Mutational analysis of a nanobody against a YokE-like PH domain

The target is a YokE-like PH domain-containing protein from Poribacteria bacterium.

Target sequence: MAEFEYFPEHIRKTVLEHITPDEKIEMCFIAGSSISFSKDFVIITSKRVMVVDERTMGYLGKLYVNIKENVLIEDIESIKIYKSPINRLFRQASIGLKVDRYEYLINNGSAGEINKAVKLINEIRQKLVKN

Starting nanobody, numbered sequentially rather than by an antibody scheme: EVQLVESGGGLVQPGGSLRLSCAASGGTISNSVVGWFRQAPGKEREFVAAISSADGSTAYADSVKGRFTISADNSKNTAYLQMNSLKPEDTAVYYCAKMRNRFSADWGQGTLVTVSS

The two are predicted to dock like this:
Amino acid sequence: MAEFEYFPEHIRKTVLEHITPDEKIEMCFIAGSSISFSKDFVIITSKRVMVVDERTMGYLGKLYVNIKENVLIEDIESIKIYKSPINRLFRQASIGLKVDRYEYLINNGSAGEINKAVKLINEIRQKLVKN
Amino acid sequence: EVQLVESGGGLVQPGGSLRLSCAASGGTISNSVVGWFRQAPGKEREFVAAISSADGSTAYADSVKGRFTISADNSKNTAYLQMNSLKPEDTAVYYCAKMRNRFSADWGQGTLVTVSS
Repeated sequence: MAEFEYFPEHIRKTVLEHITPDEKIEMCFIAGSSISFSKDFVIITSKRVMVVDERTMGYLGKLYVNIKENVLIEDIESIKIYKSPINRLFRQASIGLKVDRYEYLINNGSAGEINKAVKLINEIRQKLVKN
Repeated sequence: EVQLVESGGGLVQPGGSLRLSCAASGGTISNSVVGWFRQAPGKEREFVAAISSADGSTAYADSVKGRFTISADNSKNTAYLQMNSLKPEDTAVYYCAKMRNRFSADWGQGTLVTVSS
């Protein structure tokens, strides 16, 4: 929530380039696999859910920002929570966001982060429908 | 700062067994997740098994289920990996890790396991 300013600058820059000026960042957190130690930067705004990670490219290992998911909250039809045995061990969970025949994933957040994110997305969905 | 020392690796014939130990010092493994990972030559490090020393829950890679058993003894500050029915594809350097959070761990130096005729 107040943690976006602590994200790496290149992550923050990419997120801000992909949202509108009136869009408010409502929540963000770092997710990722506890067995691969990957990091996914999750950003929930007043309009969308973004999942962003850092990638290396080429033999020089240059770092760039990859947008894994960019999902408009108004398009979300349903939300599922997944808990694999590995998730349970590390007190993590994942979110599936259903849009048409496709499911967008937020993988491996802490259980607390995932619960808060689902509540927030549903609250925003309700606001967008009524407005 | 936790120091982890693996032991118990060696050469073993297919079908044999080994027991790896991961002794911790400079910190405790109590209320932690401790895991075993392995890396074969030319391959990426892969997850093998993990245990929560808090409640004893475990998880295993599909490739080792039914053959390997992870355990922990909090009084000895040590985690174990019992490896049965070993196959040549289990040949790797085995690393112990204590998870600090989901993005970092304290790692041991590794112990080599070779399974060959």

All structures and outcomes described here are computed, and none rests on a binding measurement.

1. Within the binder, the paired mutations T58I and A105L decrease its predicted affinity for the target. In the starting design, T58 in CDR2 only grazes target L89, while A105 in CDR3 packs against target F37. The variant has no reliable modelled pose. Leucine may be too large for the space alanine occupies, but the loss cannot be assigned to either mutation, and both are discarded.

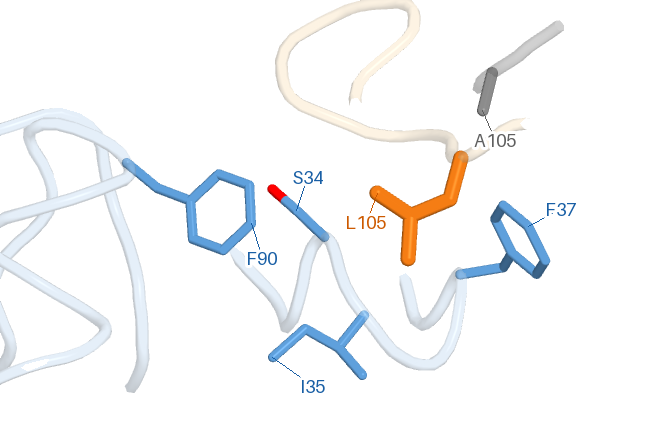
The binder's A105L mutation near target S34, I35, F37 and F90, with the old side chain gray, the new one orange and target residues blue. Each close-up shows one of several predicted models, with close polar atoms joined by dashes; the text follows the consensus of the predictions, so the two can differ.

2. For the R102Y variant, the interface is predicted to bind worse. R102, in CDR3, hydrogen bonds to the backbone of target I30 and forms a salt bridge with target E113. The tyrosine variant cannot be placed with confidence. A rigid aromatic ring probably cannot reach polar partners as a slender, flexible side chain does, and arginine stays.

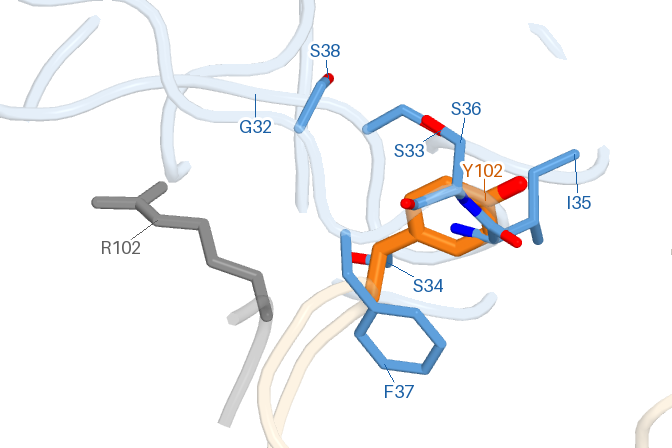
R102Y, laid onto the earlier design's pose, near the target stretch from G32 to S38.

3. When I51P is introduced into the parent sequence, predicted binding declines sharply. I51, in CDR2, has only marginal contact with target L89, yet the variant yields no dependable pose. So small a contact is unlikely to account for the loss. More plausibly, proline, with its constrained backbone and missing amide hydrogen, distorts the strand leading into the loop. The mutation is dropped.

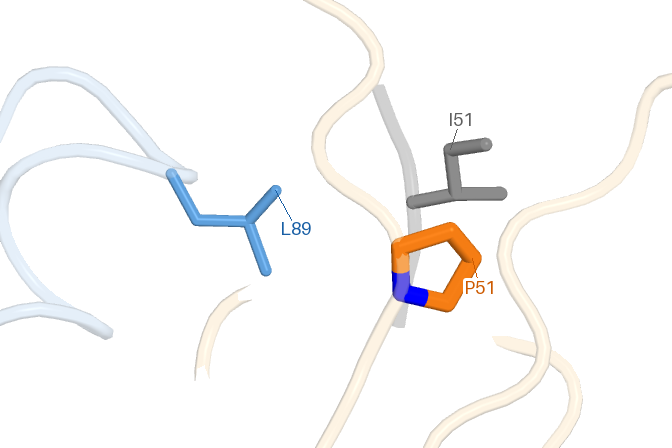
I51P beside target L89.

4. Against the target, the I51F variant is predicted to perform on par with the parent sequence. Phenylalanine brushes target L89 just as isoleucine does, and elsewhere binder F103 gains packing against target S38, without evident benefit. Position 51 appears to accept a larger side chain without making use of it, so I51 is retained.

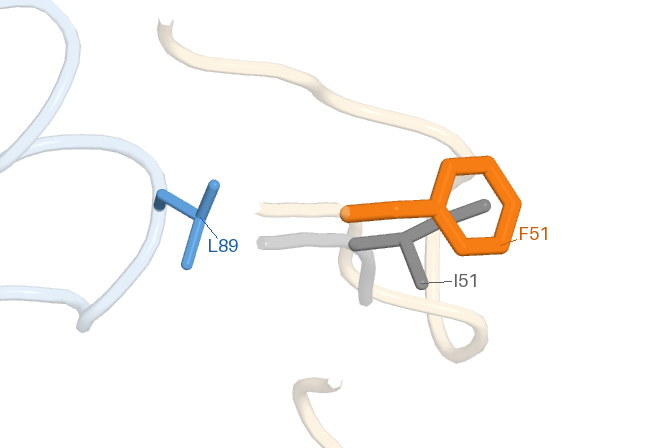
I51F beside target L89.

5. If S52N is made, binding to the target is expected to be better. Serine and asparagine at this CDR2 position both make only glancing contact with target L89. Asparagine is longer and offers an amide for hydrogen bonding, but the modelled contacts do not explain the gain. S52N is carried forward into the parent sequence.

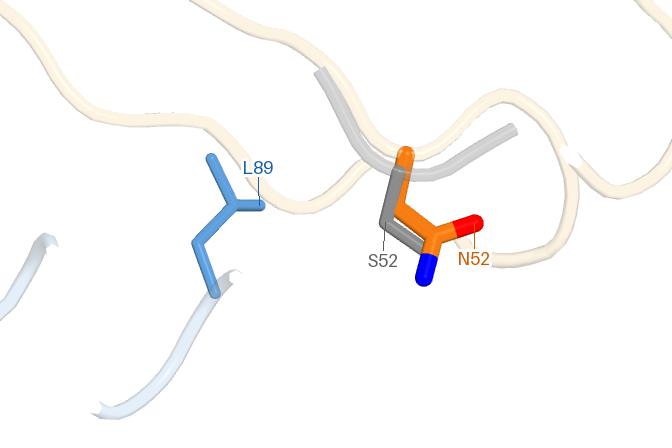
S52N beside target L89.

6. Predicted affinity after R102P stands below that of the parent sequence. Here R102 packs against target S34, in addition to its hydrogen bond to the target I30 backbone and its salt bridge with target E113. The proline variant has no trustworthy pose. Proline can donate no hydrogen bond and also restricts the CDR3 backbone, and either could contribute to the loss. It is not adopted.

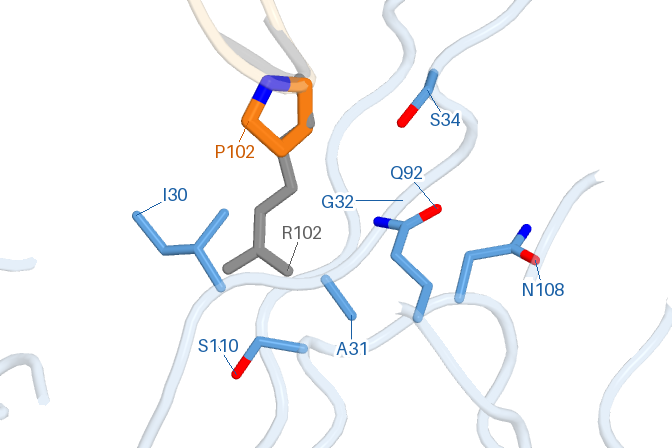
R102P among target I30, A31, G32, S34, Q92, N108 and S110.

7. Together, I51Y and R102F greatly decrease the binder's predicted affinity, and no convincing pose emerges. In the parent sequence, I51 scarcely meets target L89, whereas R102 engages target I30, S34 and E113. Since position 51 tolerates phenylalanine and position 102 fares poorly with tyrosine, the loss of arginine's polar contacts is the likelier cause, although the pair does not isolate it. Neither mutation is kept.

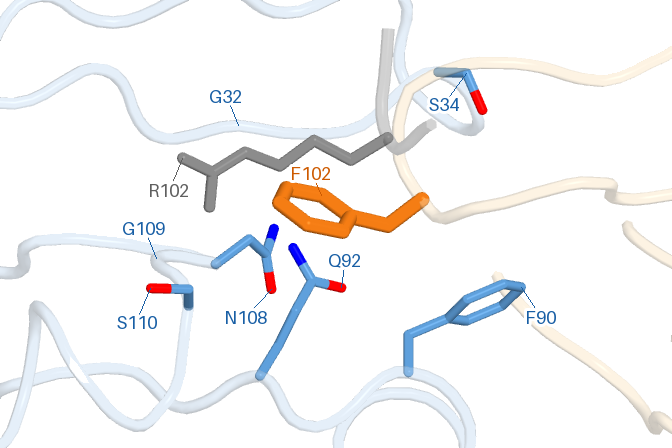
R102F near target G32, S34, F90, Q92 and N108 to S110.

8. For the M99W variant, the modelled interface binds better. M99, in CDR3, packs against target F37 and F90. Tryptophan keeps that packing and adds a hydrogen bond to the backbone of target S34. Nearby, binder R102 exchanges its packing on target S34 for a hydrogen bond from its own backbone, and binder F103 gains packing against target G32. The indole seems well suited to this site, offering a broad face to the aromatic rings and an NH group to the adjacent loop. M99W joins S52N in the parent sequence.

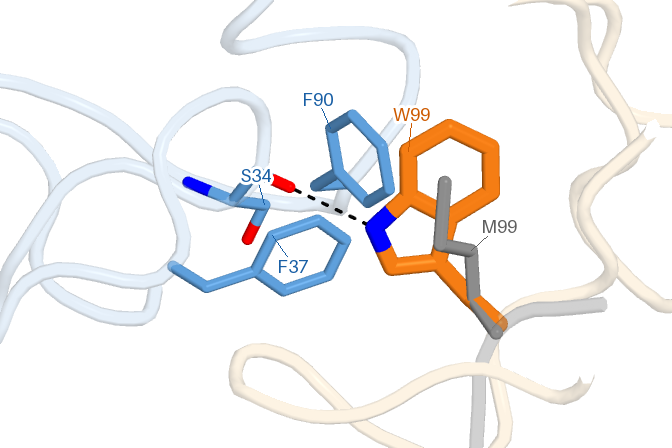
M99W with target S34, F37 and F90.

9. When A59G is introduced, predicted binding holds steady. The methyl group of A59, in CDR2, packs against I86 and L89 on a target helix, and glycine leaves only faint contact with both. This packing therefore seems to contribute little. With no gain from the mutation, alanine remains.

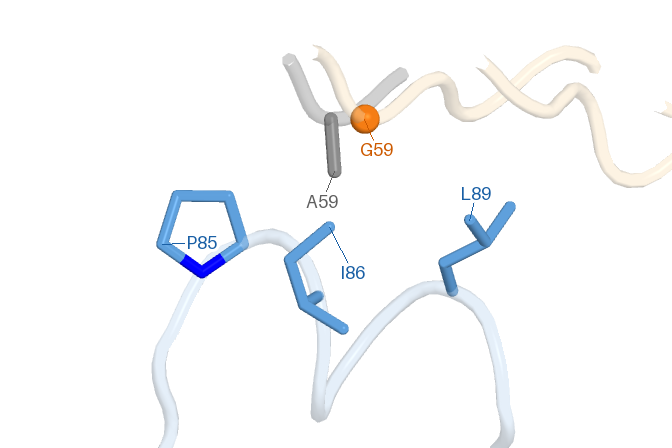
A59G facing target P85, I86 and L89.

10. The variant carrying V33E and N52M is predicted to perform far worse than the parent sequence. V33, in CDR1, packs against target L89 and F90, while N52 lies at the fringe of target L89 and R91. The variant's pose is uncertain. Burying a carboxylate against leucine and phenylalanine would be costly, and methionine removes a polar group near an arginine, but the two effects cannot be separated. Both mutations are set aside.

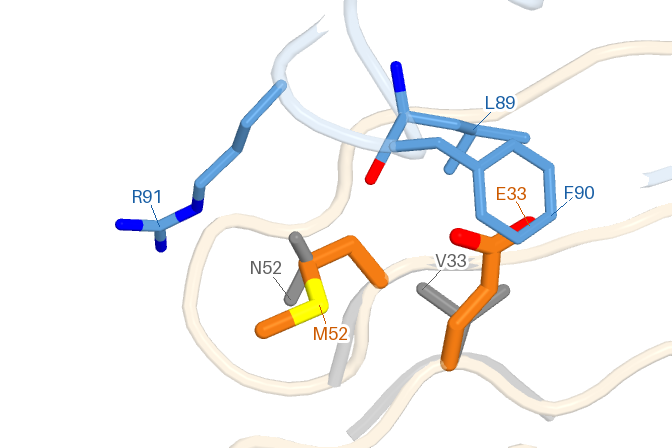
V33E and N52M, laid onto the earlier design's pose, near target L89, F90 and R91.

11. If S57Q is made, predicted binding is comparable to that of the parent sequence. S57, in CDR2, skims target L89, and the longer glutamine also reaches target R88, though just as lightly. The position probably sits at the rim of the interface, where extra length brings no firm interaction. Serine is kept.

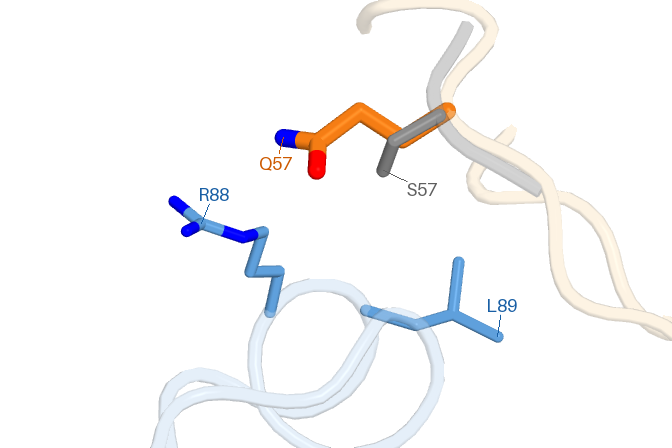
S57Q near target R88 and L89.

12. Computed affinity after A50V stands level with that of the parent sequence. A50, in CDR2, hardly contacts target L89, whereas valine packs against both L89 and F90, and binder N52 also settles against L89. A branched aliphatic group fits this hydrophobic surface, but the contacts do not show why the extra packing brings no benefit. The mutation is not carried forward.

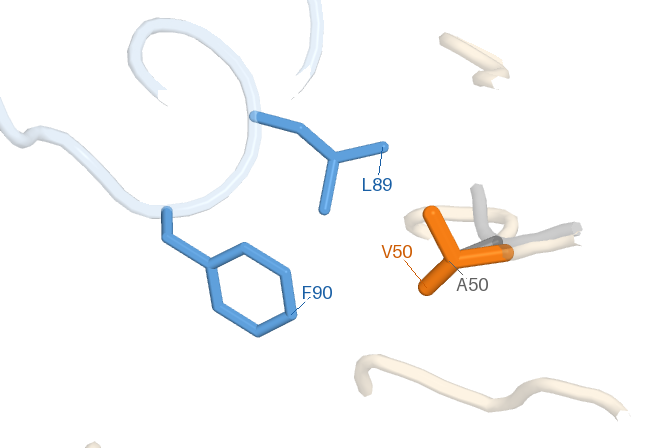
A50V with target L89 and F90.

13. Within the binder, F103S leaves the predicted affinity essentially unaltered. F103, in CDR3, packs across target I30, A31, G32, S38 and K39, and serine retains only the contact with K39. Meanwhile, binder R102 gains packing against target A31 and a hydrogen bond to the backbone of target N108. These gains may offset the missing ring, or the ring may matter less than its footprint suggests. F103 stays in place.

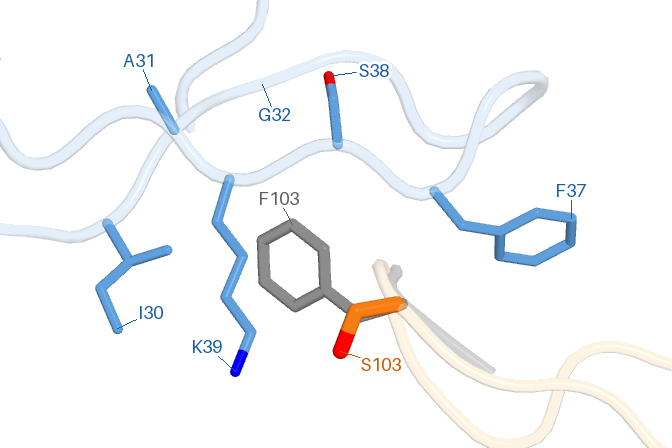
F103S among target I30, A31, G32, F37, S38 and K39.

14. For the I51R variant, the interface is predicted to bind no differently. Arginine, like isoleucine, makes only slight contact with target L89. Tolerance of both a charged and an aromatic residue here supports the inference that proline's effect arises from the backbone. The parent sequence is unchanged.

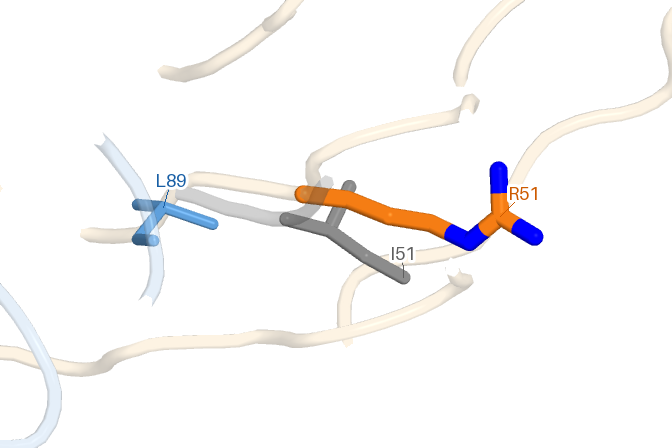
I51R beside target L89.

15. When W99M and R102I are introduced together, predicted binding declines steeply, and the variant cannot be positioned reliably. In the parent sequence, W99 packs against target F37 and F90 and hydrogen bonds to the target S34 backbone, while R102 makes polar contacts with target I30, S34 and E113. Reverting to methionine undoes an earlier gain, and isoleucine has no polar side-chain group. Both plausibly contribute, in unknown proportion, and neither is retained.

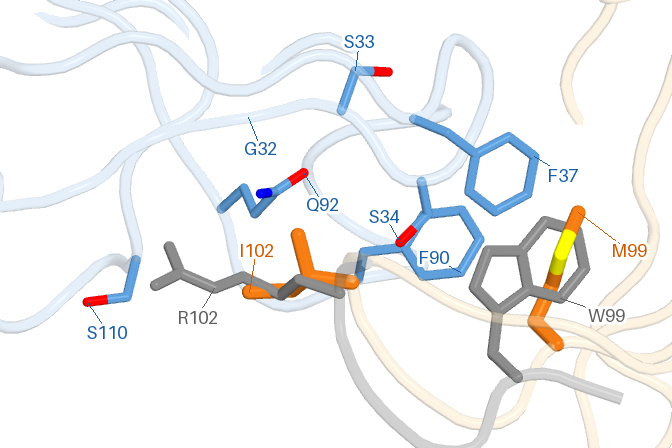
R102I and W99M near target G32, S33, S34, F37, F90, Q92 and S110.

16. The R102Q variant is predicted to perform on par with the parent sequence. Glutamine gives up the salt bridge with target E113 and the hydrogen bond to target I30. It instead hydrogen bonds to the backbones of target G32 and N108 and packs against target Q92, while the bond from its own backbone to target S34 persists. Positive charge thus appears dispensable, provided a flexible polar side chain can reach the target backbone. R102 remains, as glutamine offers no advantage.

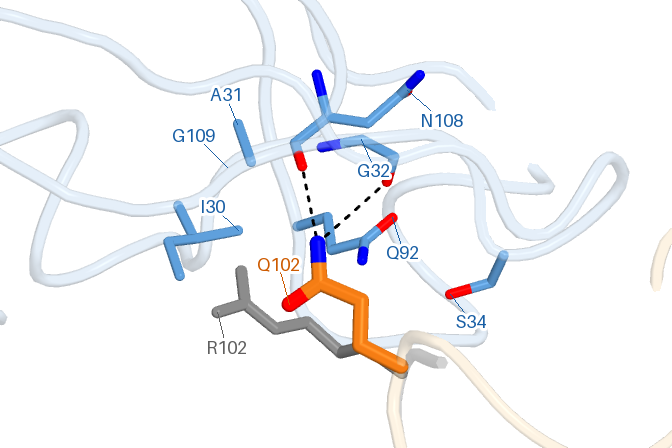
R102Q among target I30, A31, G32, S34, Q92, N108 and G109.

17. If V33I and N52D are made together, binding is expected to be better. Isoleucine preserves the packing of V33 against target L89 and F90 with a slightly larger hydrophobic group. Aspartate turns the tenuous contacts of N52 with target L89 and R91 into a salt bridge with R91. Charge pairing is an attractive explanation, but neither mutation is tested alone, so the gain belongs to the pair. Both enter the parent sequence.

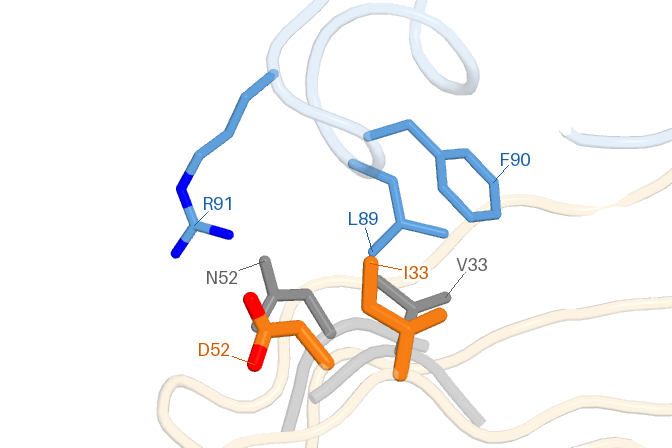
V33I and N52D with target L89, F90 and R91.

18. Predicted affinity after S104T stands level with that of the parent sequence. Serine and threonine at this CDR3 position each make only passing contact with target F37, so the added methyl group apparently finds little to pack against. The mutation is not kept.

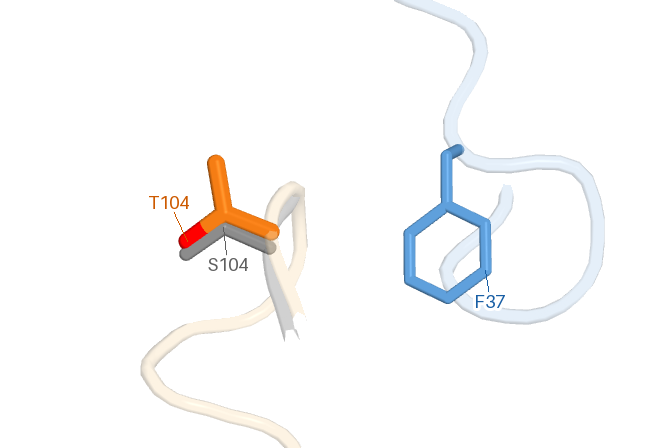
S104T beside target F37.

The best design overall is variant 17, which differs from the start by V33I, S52D (by way of asparagine) and M99W. It is predicted to bind far better than the starting nanobody, and its interface is modelled with confidence.

Final sequence: EVQLVESGGGLVQPGGSLRLSCAASGGTISNSIVGWFRQAPGKEREFVAAIDSADGSTAYADSVKGRFTISADNSKNTAYLQMNSLKPEDTAVYYCAKWRNRFSADWGQGTLVTVSS

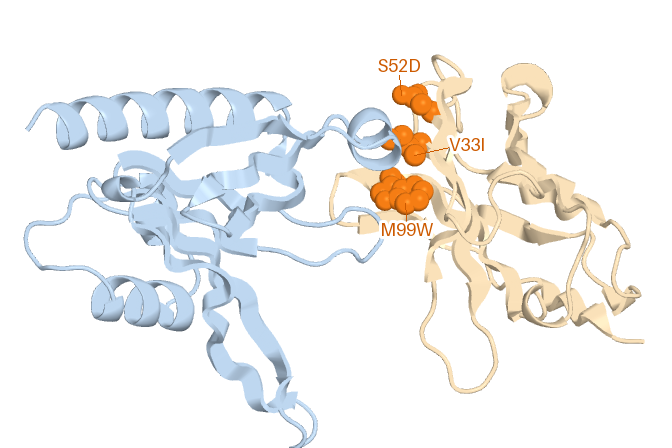
The final complex, with the target pale blue, the binder pale orange and the side chains that differ from the start shown as orange spheres.

The predictions favor a binder that covers the target's hydrophobic I35, F37, I86, L89 and F90 while meeting the polar groups around them. Binder position 99 is best served by tryptophan, which combines packing against target F37 and F90 with a hydrogen bond to the target S34 backbone. Position 102 favors a long, flexible hydrogen-bond donor, either arginine or glutamine. An aliphatic residue at 33, facing target L89 and F90, is favored in combination with aspartate at 52, facing target R91. The binder's framework residues F37, F47 and W107, together with A105, complete the hydrophobic contact, although none is varied on its own.

Binder positions 50, 57, 59, 103 and 104 accept the substitutions tried without predicted gain, as does 51 with phenylalanine or arginine, so more contact alone does not ensure a better design. The predictions argue against proline at 51 or 102 and against tyrosine at 102. On the weaker evidence of paired mutations, they also caution against phenylalanine or isoleucine at 102, glutamate at 33 with methionine at 52, and isoleucine at 58 with leucine at 105.